# Side-chain changes in a minibinder against dihydrodipicolinate reductase

A tryptophan, set in a strand just after a run of small alanine and glycine residues, is the most distinctive feature of this site on dihydrodipicolinate reductase from Roseobacteraceae.

Target sequence, possibly one domain of the protein: MKSFVKLTAVTCVALGTAMAAEAKDIKKENQFLDAVAGKTLSGNEAILVISADGKLTGKLKDGRKVAGAWVWSKRFWCRNLVVGGKALPQDCQTVSLDGDQVTFIRNKGKGDSGGTYTITN

Starting design, a helical minibinder of 69 residues: QTVVQMLEKKYGKNSPKMKKLERDILKLALLMADDENFSEEEKKRYKKEAKKLGMDEAMAFLERIYNLQ

Co-folded model of the target and the binder:
Amino acid sequence: MKSFVKLTAVTCVALGTAMAAEAKDIKKENQFLDAVAGKTLSGNEAILVISADGKLTGKLKDGRKVAGAWVWSKRFWCRNLVVGGKALPQDCQTVSLDGDQVTFIRNKGKGDSGGTYTITN
Amino acid sequence: QTVVQMLEKKYGKNSPKMKKLERDILKLALLMADDENFSEEEKKRYKKEAKKLGMDEAMAFLERIYNLQ
């Protein structure tokens, strides 16, 4: 007689939890700024700060520094960086947010991962 | 279209916001030029060069400093 009560309770909890866990594409600059600007982005290979005014700073795990500029253009995060003394090609990326994690995908979402970062502060 | 060109279109080429951003990128270049691996003479030279730069030149200057190591 207990199986029907357990199934009903699990179904209600699972539906609520699944709806709250979906990753979302960030297509507007104000959504990006609200989530990311001025906060510490901690990833596997780097720590970054994306400032609201168009600056990007950071450090790789090996101590090399990251500096550059960014701008929101249409639905994309576009950046021009120097990493460890090497200028990277300019790139525009899609941005998605999943809880406290932000993911960038290169080449307007068609390329490789540009990194997944945990947002802190 | 470059990130700098997009920023100039967004903020205005000679706007206070563009000028502040250029100064802030220059500050980043000065901080990177103040690397512990540089001699004091090199630090002085690199800081002097960085102060003359605009935003595009600041990015290129950062690249050159780190490639010389």

Every structure and outcome here was computed, and none was measured. Each candidate was made by mutating the best design so far and was then compared with it.

1. Relative to the starting design, p.Leu31Ser with p.Glu63Asp made the predicted interaction stronger. On helix 4, Asp63 kept the glutamate's contact with target Ala87 and added a hydrogen bond to its backbone. Position 31, on helix 2, only grazed target Lys65 before and after. The new bond offered the likelier explanation, although neither mutation was tested alone. Both were carried forward.

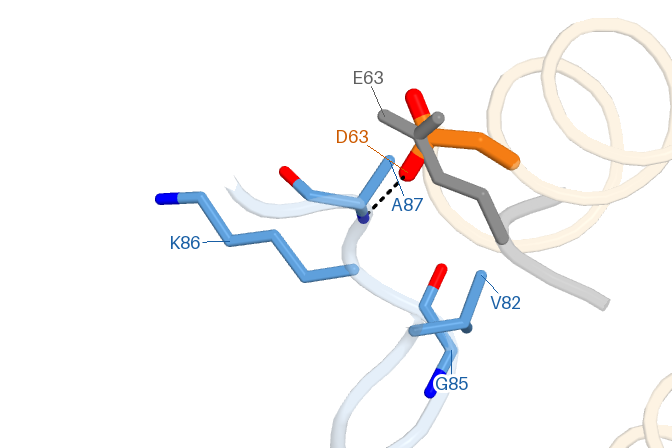
p.Glu63Asp near target Gly85, Lys86 and Ala87, with the old side chain gray, the new one orange and target residues blue. Only one of the repeated predictions is pictured each time, with dashes for its possible hydrogen bonds; only those that persist from model to model count as bonds in the text.

2. With p.Asn67Ala, the expected result was essentially no change in binding. Asn67, on helix 4, had hydrogen-bonded to the backbone of target Gly85, whereas alanine made no lasting contact. That bond apparently added little, perhaps because water could replace it. Asparagine stayed.

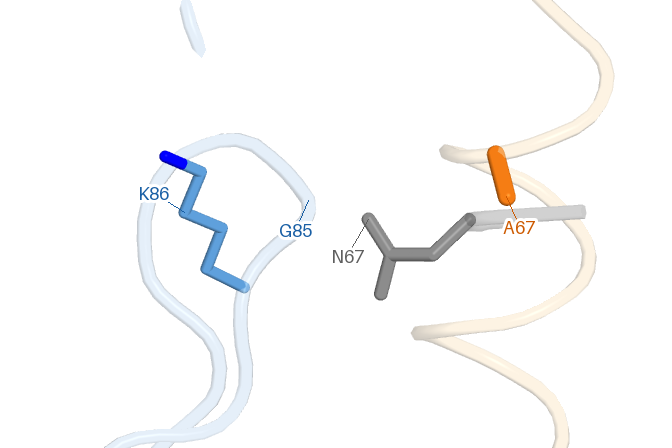
p.Asn67Ala beside target Gly85 and Lys86.

3. For the candidate combining p.Leu21Tyr, p.Asp24Ser and p.Leu28Glu, the prediction was a large loss of binding. Along helix 2, Leu21 had rested on target Gly54 and Lys55, Asp24 had formed a salt bridge with that lysine, and Leu28 had covered target Thr57. The candidate could not be placed reliably, so its contacts were unknown. Crowding by tyrosine or loss of the charge pair may have contributed. None of the three was kept.

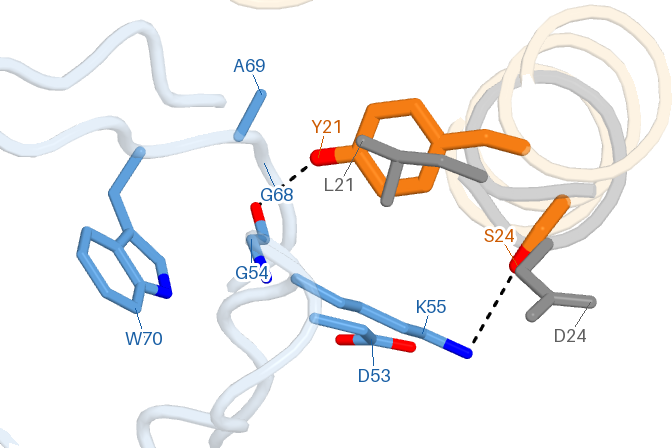
p.Leu21Tyr and p.Asp24Ser near target Asp53, Gly54 and Lys55.

4. Modelled binding after p.Val3Tyr was far worse than that of the best design so far. Val3, on helix 1, had nestled among target Ala69, Trp70, Cys78, Arg79, Asn80 and Gln90, with a backbone hydrogen bond to the last. No dependable arrangement emerged for the mutant, suggesting that a hollow suited to compact valine could not hold a large aromatic ring. Valine stayed.

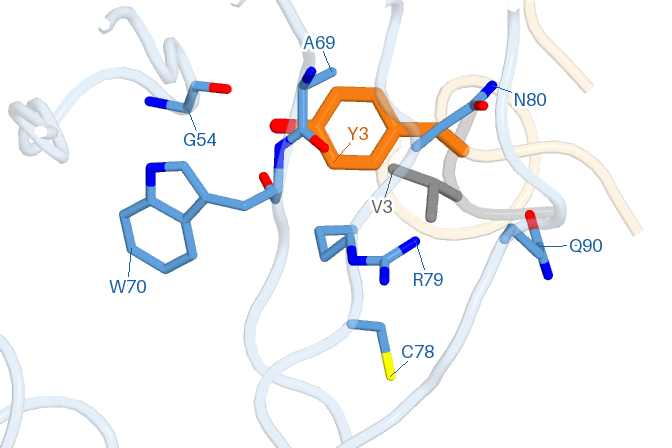
p.Val3Tyr laid onto the earlier design's pose, among target Ala69, Trp70, Cys78, Asn80 and Gln90.

5. Bearing p.Met6Ile, the binder was predicted to bind less strongly. Met6, on helix 1, had reached target Val71 and Cys78, but isoleucine reached only Val71. The shorter, branched side chain probably fitted this surface less well than flexible methionine. The mutation was dropped.

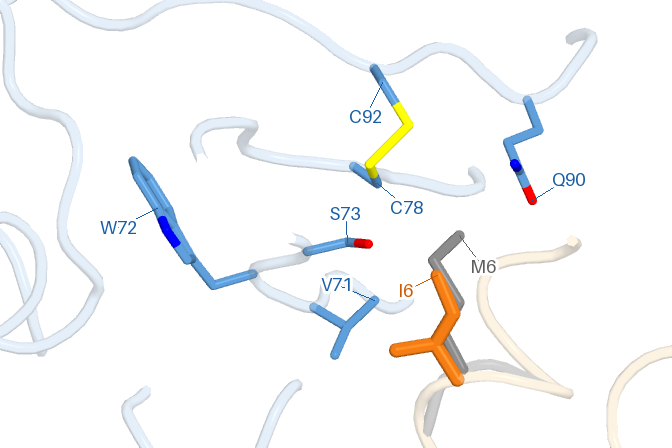
p.Met6Ile near target Val71 and Cys78.

6. Together, p.Ile25Phe, p.Leu28Glu and p.Ala33Ile made the computed interaction far stronger. All lay on helix 2. Where Ile25 had only skimmed the surface, Phe25 settled against target Ala67, Gly68 and Val82. Glycine leaves room that a flat ring can fill, a plausible source of the gain, though the mutations were not separated. Glu28 still touched target Thr57 and also met Ala67, while position 33 remained out of steady contact. Nearby, binder Ser31 gained a hydrogen bond to target Lys65. All three mutations were carried forward.

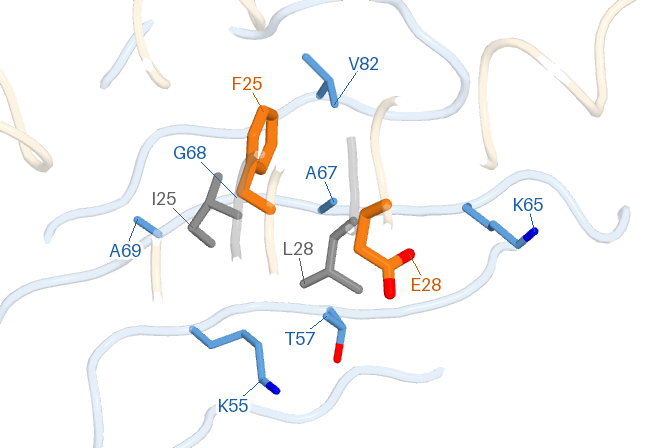
p.Ile25Phe and p.Leu28Glu with target Thr57, Ala67, Gly68 and Val82.

7. When the binder took on p.Leu7Ser, p.Ser31Asn and p.Leu62Val, the predicted result was a large loss of binding. Leu7, on helix 1, had leaned on target Val71, which serine scarcely reached. Asn31 lost the hydrogen bond to target Lys65, while position 62, on helix 4, stayed in faint contact with target Val82 and Gly85. Either the lost nonpolar contact or the lost bond could have mattered. The candidate was set aside.

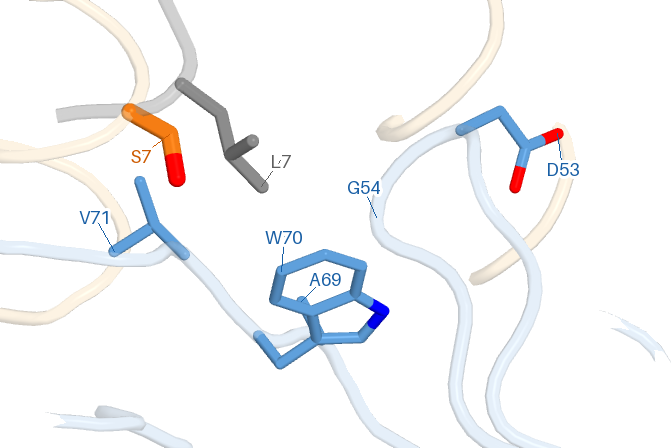
p.Leu7Ser near target Trp70 and Val71.

8. For p.Phe25Val with p.Asp56Glu and p.Met59Ser, computed binding fell far below that of the best design so far. Val25 touched target Lys55 and Gly68 but lost the ring's contacts with Ala67 and Val82. On helix 4, Ser59 gave up methionine's close fit against target Asn80 and Val82, and Glu56 lost a marginal contact with Asn80. Uncovering target Val82 from two sides probably contributed. None of these mutations was retained.

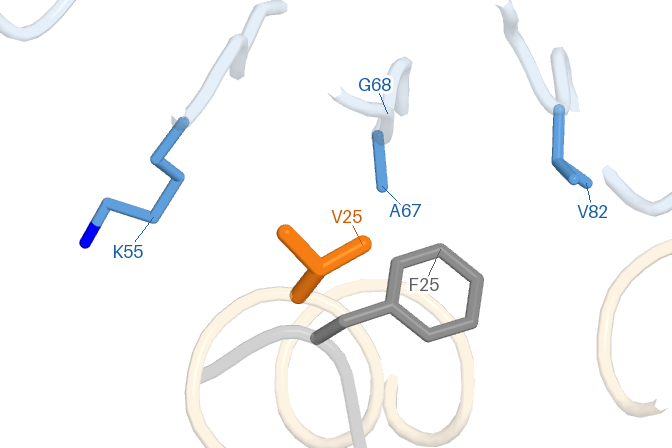
p.Phe25Val with target Lys55, Ala67, Gly68 and Val82.

9. Predicted binding after p.Leu7His was worse than that of the best design so far. Histidine still touched target Val71 and added a hydrogen bond to the backbone of target Trp70, but binder Tyr11 and Leu21 lost their contacts with target Asp53. The new bond seemingly did not repay those losses and the cost of putting a polar group in leucine's place. Leucine stayed.

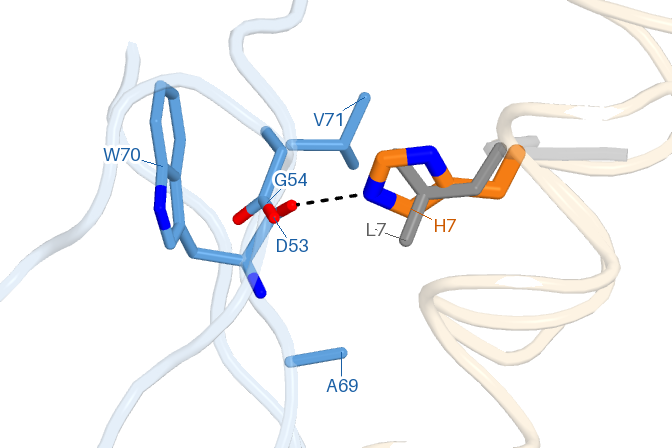
p.Leu7His near target Asp53, Trp70 and Val71.

10. Bearing p.Met32Asp, p.Asp63Trp and p.Tyr66Thr, the binder was expected to bind far less strongly. Met32, on helix 2, had stretched across target Lys65, Val66, Ala67 and Val82. Aspartate bonded to the backbone of target Lys65 and touched Gly84, but left the three nonpolar residues. Trp63 lost the hydrogen bonds to target Gly85 and Ala87, and position 66, on helix 4, shifted from target Gly84 and Gly85 to Lys86. Lost nonpolar coverage and lost bonds were both plausible causes. The candidate was discarded.

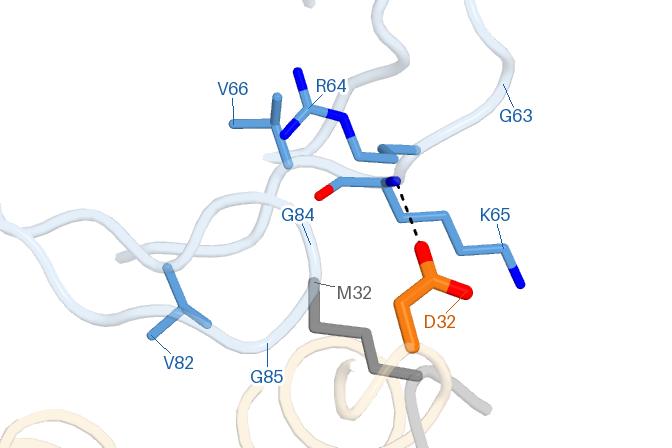
p.Met32Asp with target Lys65, Val66, Val82 and Gly84.

11. Relative to the best design so far, p.Lys20Arg, p.Phe25Arg and p.Leu62Met made the modelled interaction far weaker. Arg20, on helix 2, lost lysine's salt bridge with target Asp53. Arg25 kept contact with target Gly68 and hydrogen-bonded to Asn80, but no longer covered Ala67 or Val82. Met62 merely brushed target Gly85. As in candidate 8, removing the ring was a likely contributor, though not tested alone. None was kept.

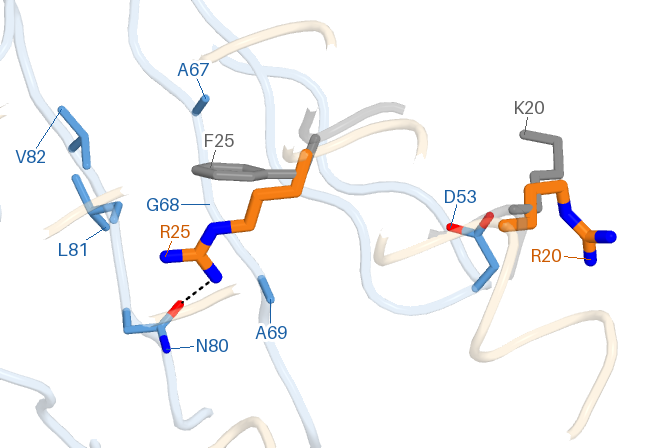
p.Phe25Arg and p.Lys20Arg with target Asp53, Gly68, Asn80 and Val82.

12. With p.Glu36Met, the predicted result was an improvement in binding. This loop position had grazed target Gly84 and now grazed Gly85 too, while binder Asp63 gained a salt bridge with target Lys86. Such light direct contacts did not explain the gain, which may have been indirect. The mutation was carried forward.

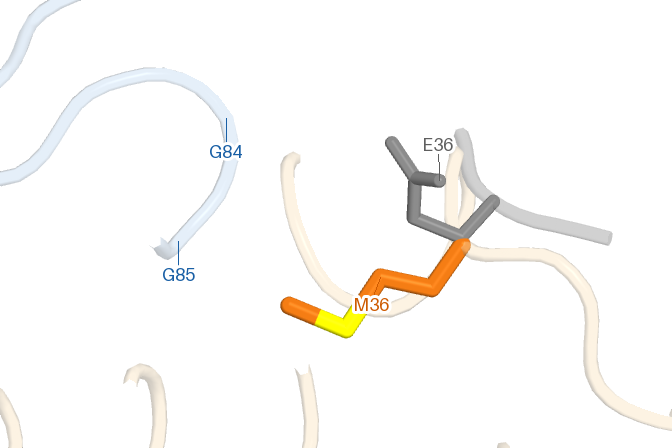
p.Glu36Met beside target Gly84 and Gly85.

13. For p.Met6Val with p.Tyr66Gly, the binding prediction was near parity with the best design so far. Valine preserved the contact with target Val71, by then methionine's only partner, which may explain the contrast with candidate 5. Glycine lost tyrosine's contacts with target Gly84, Gly85 and Lys86, and binder Lys20 lost its salt bridge with target Asp53, apparently at little net cost. Neither mutation was adopted.

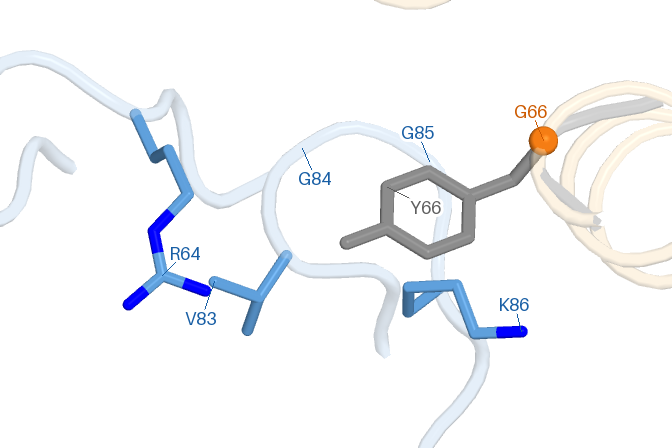
p.Tyr66Gly near target Gly84, Gly85 and Lys86.

14. Computed binding after p.Ala58Gly, p.Tyr66His and p.Leu68Lys was about on par with that of the best design so far. His66 retained contact with target Gly85 and Lys86 but not Gly84. Positions 58 and 68, also on helix 4, had no stable target contact in either form, consistent with the neutral result. The design stayed as it was.

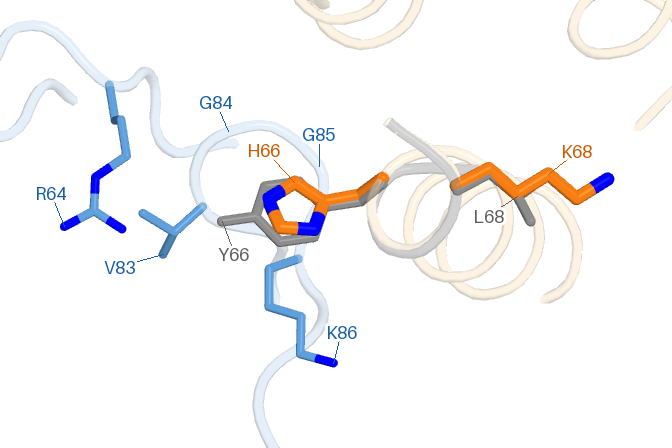
p.Tyr66His and p.Leu68Lys with target Gly84, Gly85 and Lys86.

15. Bearing p.Asp63Thr and p.Tyr66Ala, the binder was predicted to bind with roughly unchanged strength. Thr63 lost the salt bridge with target Lys86 but preserved the hydrogen bonds to the backbone of Gly85 and Ala87, suggesting that these mattered more than charge. Of tyrosine's partners, Ala66 kept only target Lys86. The mutations were not carried forward.

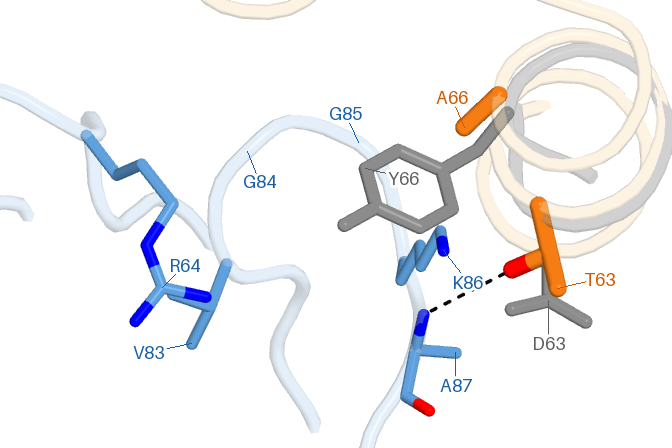
p.Asp63Thr and p.Tyr66Ala with target Gly85, Lys86 and Ala87.

16. Relative to the best design so far, p.Asp35Glu made the predicted interaction neither clearly stronger nor weaker. Position 35, on helix 2, lost its salt bridge with target Lys65, but binder Glu28 formed one with the same lysine, possibly compensating. Aspartate stayed.

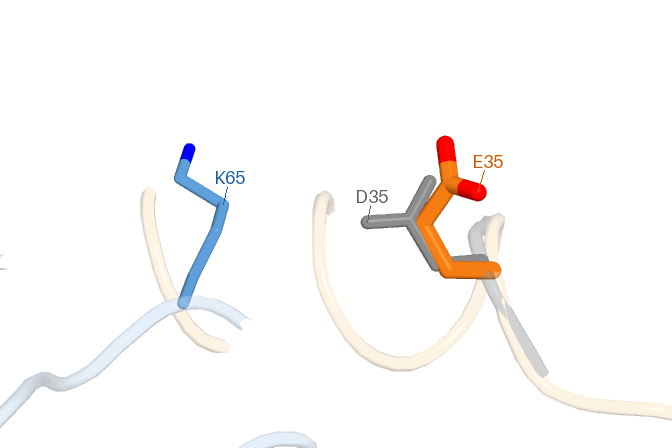
p.Asp35Glu with target Lys65.

The best design overall was candidate 12, predicted to bind far better than the start. It carried p.Ile25Phe, p.Leu28Glu, p.Leu31Ser, p.Ala33Ile, p.Glu36Met and p.Glu63Asp, and its interface was modelled with confidence.

Final sequence: QTVVQMLEKKYGKNSPKMKKLERDFLKEALSMIDDMNFSEEEKKRYKKEAKKLGMDEAMAFLDRIYNLQ

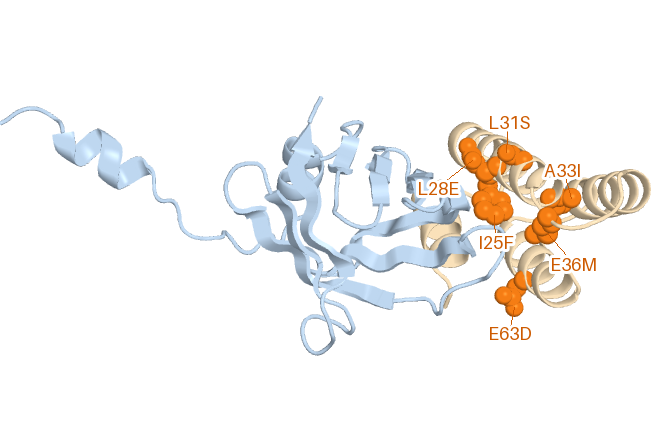
The whole final complex, with the target pale blue, the binder pale orange and side chains that differ from the start as orange spheres.

Against this target, the predictions favored well-fitted nonpolar side chains over the strands. On binder helix 1, that meant compact Val3 beside target Trp70, with Leu7 and Met6 on target Val71. Combined mutations also pointed to an aromatic ring at binder position 25 over target Ala67, Gly68 and Val82, flanked by long nonpolar side chains at 32 and 59, and to keeping binder Leu21 and Asp24 against target Lys55.

Along the target loop from Gly84 to Ala87, the predictions favored a short hydrogen-bonding side chain at binder position 63, either aspartate or threonine, and methionine over glutamate at 36. Binder positions 66 and 67 appeared tolerant. The predictions argued against bulk at position 3, polar residues at 7, and small or charged replacements at 25, 32 and 59, even when these brought a new hydrogen bond.